# Editing an antibody Fv against lumazine-binding protein

The target was a bacterial lumazine-binding protein.

Target sequence: MTPQDTPSTGNIDGLVALAKIYFDAAYAMDADKFATIFDPAALVTRRGDGNSVVVTPVTAWLDVVRSLTSPQDAGGVRADQILSIAITRDMALLKLRLRIPPREVTDLLSCFYLNGRWQIVQKVFAAETLA

Starting Fv, with heavy (H:) and light (L:) chains each numbered sequentially: VH: EVQLVESGGGLIQPGGSLRLSCAASGLKISDYAMSWVRQAPGKGLEWVSVIWYSGSIHYADSVKGRFTISRDNSKNTLYLQMNSLRAEDTAVYYCARGYIQFESWGQGTLVTVSS VL: DIQMTQSPSSLSASVGDRVTITCQASQDFDTYLNWYQQKPGKAPKLLIYDVIIKQTGVPSRFSGSGSGTDFTFTISSLQPEDIATYYCQQSDYDGSTFGQGTRLEIK

Backbone model:
């Protein structure tokens, strides 16, 4: 008999796999691929003008993604990076950096391990213009 | 090649109604945000309405409550129902693919609202 | 809603001149700023999207720059076929705004 199973939680390999899907979706602006790794209740948050905060439901964010010209179609060069991964039981924080010309984006992703897979439940991001 | 062809413009009295159509070819309108943009004679461009891929709909404040955007994906056609028309609604109405940027444009249909 | 202030309203220049048109947004959406050309009697045409990216087939003399709320459209060497009205435009999820336009003429 194996040791007793604890409630299943995801591992780092699953988060690395999620990050790869995220990078591929961002390079192609593939909203359907993004939808496979975002929980439907997820929110996308960025700073707005001044001290404001802009919060967008993931469904509205995916509308925007679907309407954008992808880095792939614009001939952009990929520079995808996983900066950090932190796991606490069935929760994780994932920090990514990627190039979406003319911008470089830093993403902070909060994830849950749900139904046997990691899902993003919150995205906070900032973008900086490249040269 | 993407082609967008507007129709349904004409002369109408204030308070009247018109329905504009935009027949699309070379794209499936269900795959894109689709917009109406208008231009009063001798004036600049004014966005009127969008229907997003998800079906979410937004209007310029100047037309809220009077105009209704819709689409029929089986006919690949975008519509703008215009009710309670006013003189300031006089414009060429363009159908456009997109919303974040307007990538493709029709040639427009003229709506004149005059007594 | 975004408000877009475009300058100048009209501009007259000679063939070969460098032409600059500016656009100021009322707030920073961190969304895309675009430039359009409209020739008389024709529909507008997208030239530049996302501040700097030229649409396919747009000549190299056209460029865009800027960030935040301040944006610039430049024609490096004006050609006769560039006579048109130029518009900037920006959207958020529930609204879109054009600048009032700049009419460009050849001296």

All structures and effects on binding described here came from a prediction model, and none was measured.

## The heavy chain's CDR-H2 and the light-chain loops

The first design combined H:Y53F + L:Y32P. In CDR-H2, H:Y53 had rested against target R66, while L:Y32 in CDR-L1 had touched target L68 and R103. Scored against the target, the variant showed essentially no change in predicted affinity, so the starting Fv remained the parent sequence, the best so far and the basis for further edits. The phenylalanine kept R66 and added D63, the proline kept only L68, and H:I100 reached target S67. Gains and losses may have cancelled, but neither edit was tested alone.

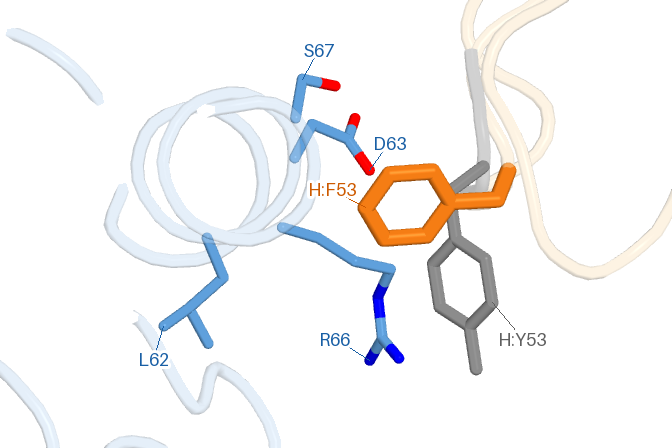
H:Y53F is shown with target L62, D63, R66 and S67, with the old side chain gray, the new one orange and target residues blue, as in all the close-ups. In every panel, a dashed line is a polar contact in that particular model; the text counts only contacts that most of the models share.

H:S54G removed a CDR-H2 serine that had hydrogen-bonded to target D63 through both backbone and side chain. This binder was predicted to bind far more weakly than the parent sequence and was dropped. The model could not place it reliably. Glycine has no hydroxyl and makes a loop more flexible, either of which could have weakened the hold on D63.

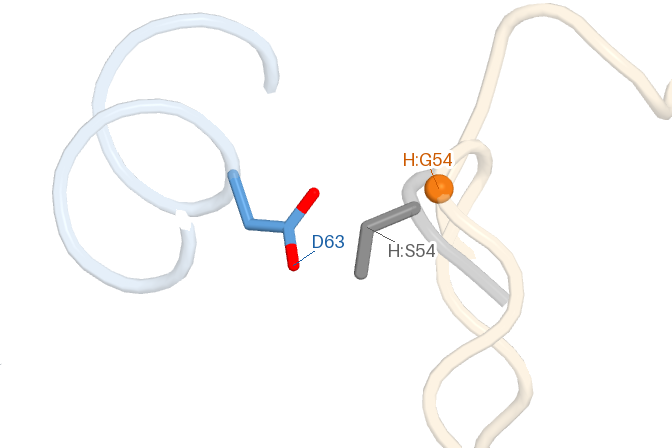
H:S54G is shown beside target D63, with the variant laid onto the earlier design's pose.

L:D50A + L:I53A trimmed two CDR-L2 side chains. L:D50 had formed a salt bridge with target R103, and L:I53 had grazed target P101 and P102. For predicted binding, the pair was detrimental and was discarded. No trustworthy pose emerged. Losing the charge pair was a plausible cause, although the two edits could not be separated.

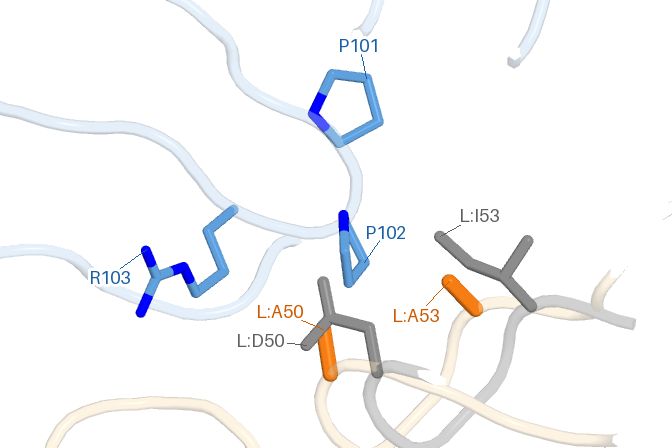
L:D50A + L:I53A is shown with target P101, P102 and R103.

L:D30E lengthened a CDR-L1 aspartate that had lain against target R46 and paired with target R103. The computed call was no real difference, and the parent sequence stayed. The glutamate only brushed target R46 and F125, but L:T31 gained a hydrogen bond to R103, perhaps offsetting the lost salt bridge.

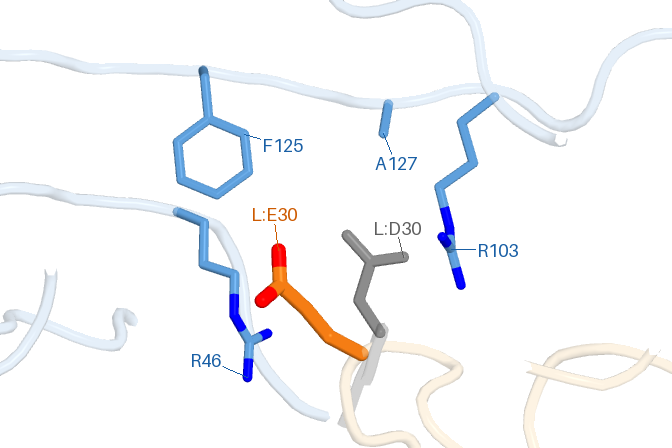
L:D30E is shown with target R46, R103, F125 and A127.

L:D94E lengthened a CDR-L3 aspartate that had no consistent contact with the target. The sequence containing it was predicted to bind more tightly and became the parent sequence. The glutamate made no lasting contact either, so the contacts did not explain the gain.

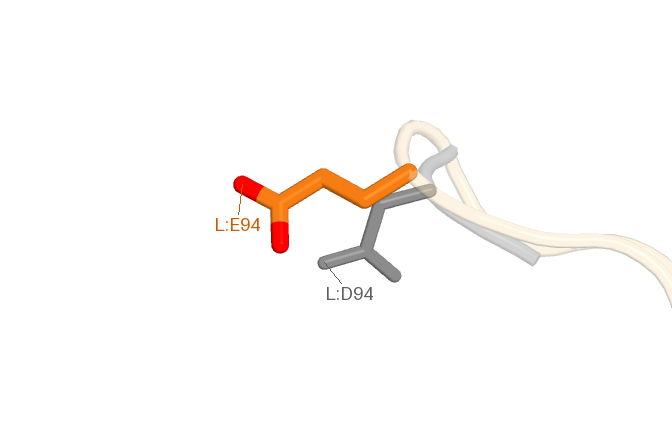
L:D94E is shown with no target residue close enough to be drawn.

L:I53F returned to the CDR-L2 isoleucine, which in this parent sequence had no stable hold on the target. Modeling suggested that the binder gained affinity, and the edit was carried forward alongside L:D94E. The phenylalanine settled against target P101 and P102. Proline rings pair well with aromatic faces, and the larger side chain probably bridged a gap that isoleucine had left.

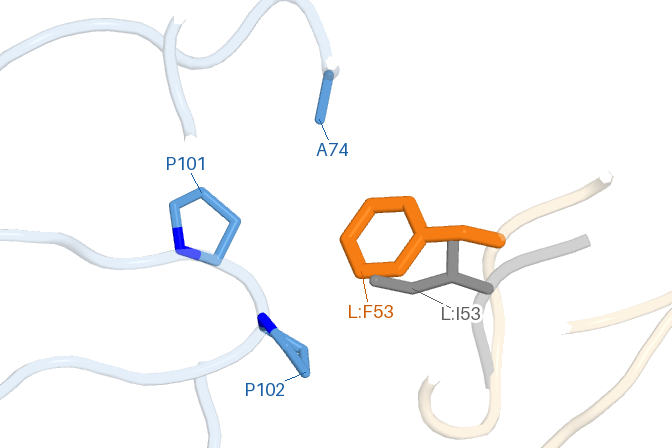
L:I53F is shown with target A74, P101 and P102.

## Around the target's D63 helix

L:Y93W replaced a CDR-L3 tyrosine that had leaned on target A60 and D63 and hydrogen-bonded to D63. The variant showed a large loss in predicted affinity and was set aside. Its position on the target was uncertain. Tryptophan lacks the tyrosine hydroxyl and is wider, so it may have both broken the hydrogen bond and crowded the helix.

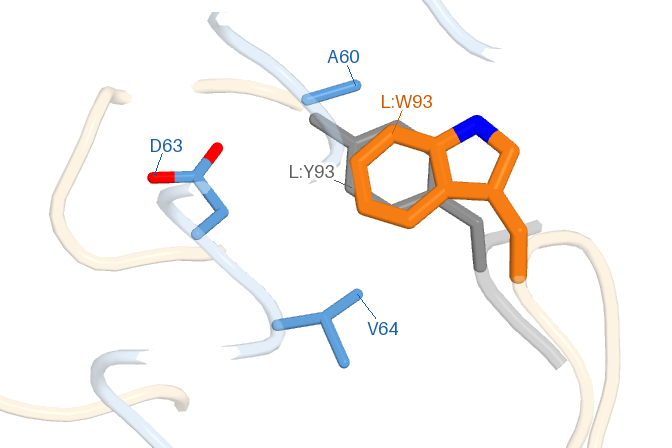
L:Y93W is shown with target A60, D63 and V64.

H:S56L altered a CDR-H2 serine that had only skimmed target D63. This binder was expected to bind much more weakly than the parent sequence, which was retained. The leucine still made only glancing contact with D63, while L:D28 lost its packing and salt bridge with target R46 and moved away from the like charge of target D49. These distant changes hinted at a shifted binding pose, though the local contacts offered no clear cause.

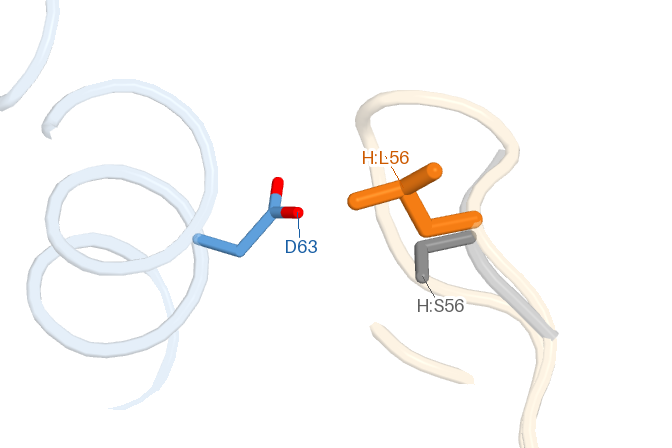
H:S56L is shown beside target D63.

H:S54L put leucine in place of the serine that made two hydrogen bonds to target D63. For modelled binding, it was strongly detrimental and was not kept. The model found no dependable pose. Since both removing and enlarging this side chain had hurt, the position appeared to need serine's small size together with its hydroxyl.

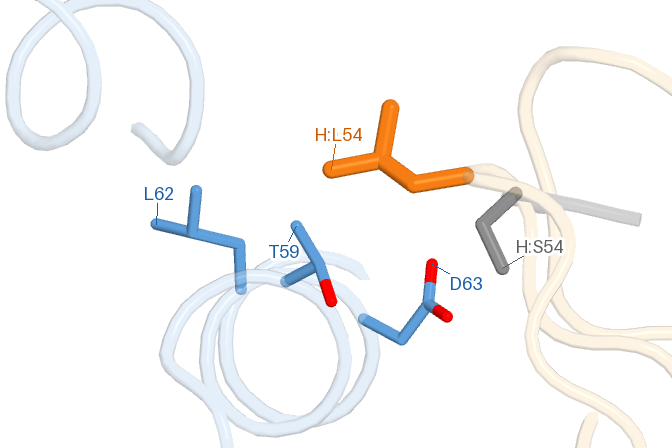
H:S54L is shown with target T59, L62 and D63.

## The target's proline loop and nearby residues

L:F53T exchanged the ring lying against target P101 and P102 for a small polar side chain. The predicted call was worse, so phenylalanine stayed. Threonine made no persistent contact, and L:D28 no longer rested on target R46. Like isoleucine, threonine was probably too short to cover the prolines.

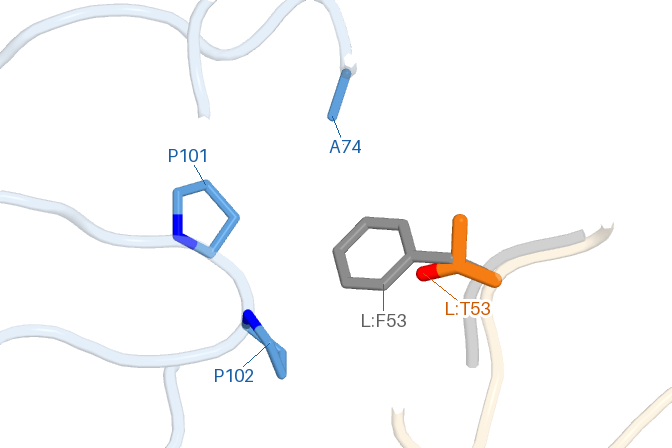
L:F53T is shown with target A74, P101 and P102.

L:Y32W enlarged the CDR-L1 tyrosine that had touched target L68 and R103. The sequence containing it bound more loosely in the model and was dropped. Tryptophan kept L68 but traded R103 for target V64. Proline had also given up R103 without a net penalty, albeit alongside another edit, so the extra bulk may have mattered more than the lost contact.

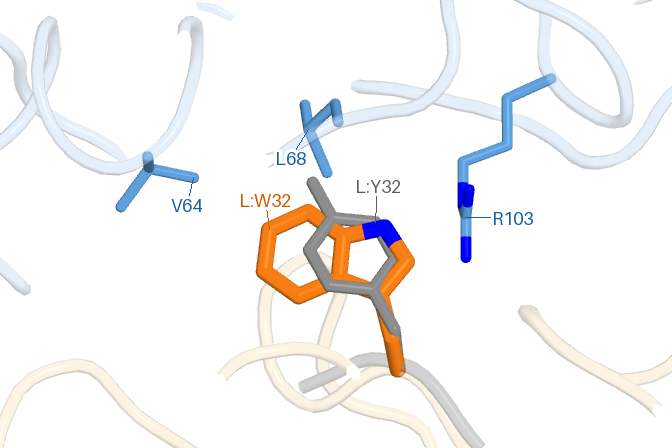
L:Y32W is shown with target V64, L68 and R103.

## The target's D63 and R46 patches

H:S54R placed a long, positive side chain where serine had hydrogen-bonded to target D63. Modeling suggested that the binder lost affinity, and the serine was kept. Arginine lay against target L62 and formed neither the original hydrogen bonds nor a salt bridge. An opposite charge apparently could not replace the serine's close fit.

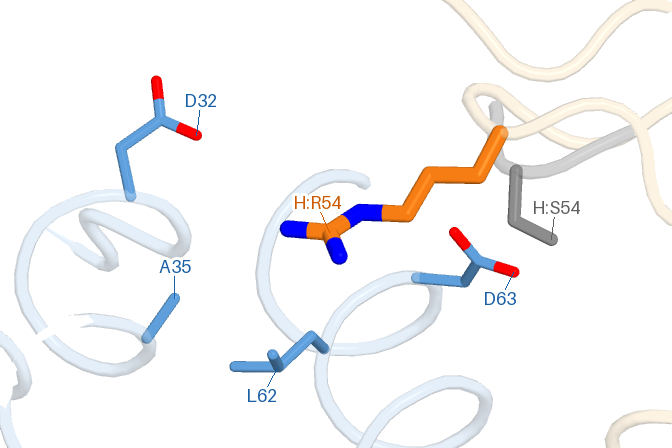
H:S54R is shown with target D32, A35, L62 and D63.

H:S54Y + L:D30Q changed both the serine bonded to target D63 and the aspartate that, in this parent sequence, touched and formed a salt bridge with target R46. The variant showed a large drop in computed affinity and was discarded. It could not be positioned with confidence. The earlier results at H:S54 made the tyrosine a likely cause, but the effect of the glutamine remained unknown.

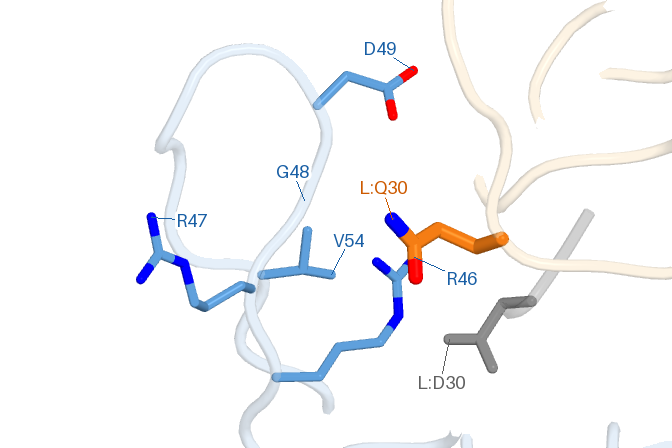
L:D30Q is shown with target R46, R47, G48, D49 and V54, with the variant laid onto the earlier design's pose.

L:D30F + L:K54R replaced the same aspartate, paired with target R46, and a CDR-L2 lysine with no regular target contact. This binder was predicted to bind more strongly than the parent sequence and took its place. The phenylalanine nestled among target R46, R103, F125 and A127, and L:T31 gained a backbone hydrogen bond to R103. Meanwhile, L:D28 lost contact with R46, and L:F29 with R103 and F125. An aromatic ring can stack against arginines and cover nonpolar surface, which may have outweighed the salt bridge. L:R54 stayed clear of the target, but neither edit was isolated, so the gain belonged to the pair.

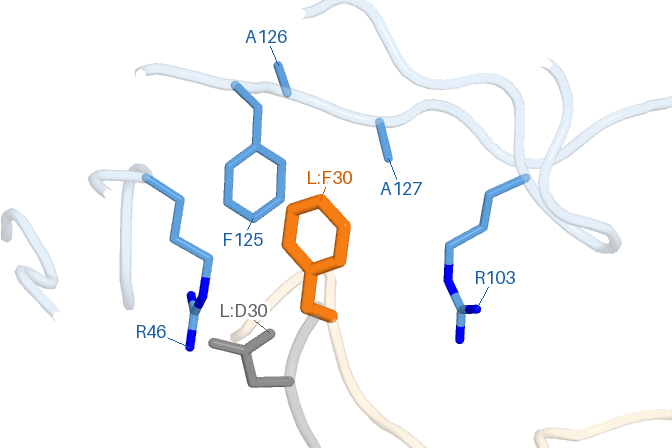
L:D30F is shown with target R46, R103, F125, A126 and A127.

## What the target's surface favored

The best design carried L:D30F + L:I53F + L:K54R + L:D94E. It had a confidently modelled interface and was predicted to bind far better than the starting Fv.

Final sequence: VH: EVQLVESGGGLIQPGGSLRLSCAASGLKISDYAMSWVRQAPGKGLEWVSVIWYSGSIHYADSVKGRFTISRDNSKNTLYLQMNSLRAEDTAVYYCARGYIQFESWGQGTLVTVSS VL: DIQMTQSPSSLSASVGDRVTITCQASQDFFTYLNWYQQKPGKAPKLLIYDVIFRQTGVPSRFSGSGSGTDFTFTISSLQPEDIATYYCQQSDYEGSTFGQGTRLEIK

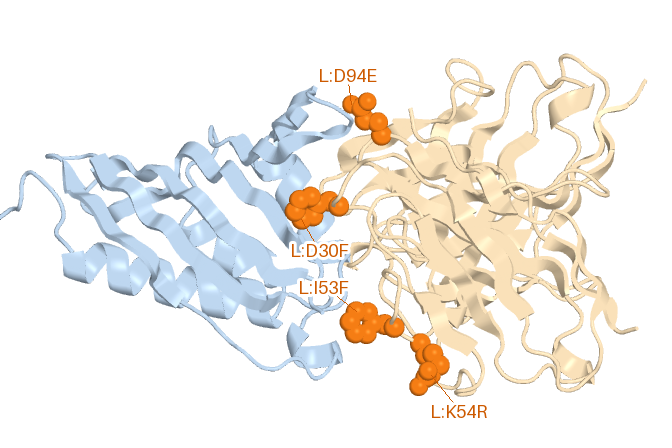
The whole final complex is shown with the target pale blue, the binder pale orange and the side chains that differ from the start as orange spheres.

The predictions favored keeping precise polar partners for target D63: a small hydroxyl side chain at H:S54 and the tyrosine at L:Y93, with H:W52 packed alongside. They also supported keeping L:D50 opposite target R103, although it was changed only as part of a pair.

Added contact came from aromatic rings, with L:F53 over target A74, P101 and P102 and, less certainly, L:F30 among target R46, R103, F125 and A127. L:E94 was favored for reasons the contacts did not reveal, and L:R54 had no demonstrated role of its own.

The predictions argued against every replacement tried at H:S54, leucine at H:S56, tryptophan at L:Y32 or L:Y93, and short side chains facing the prolines. Overall, they favored adding aromatic surface on the light chain where there was room, while leaving the hydrogen bonds to target D63 undisturbed.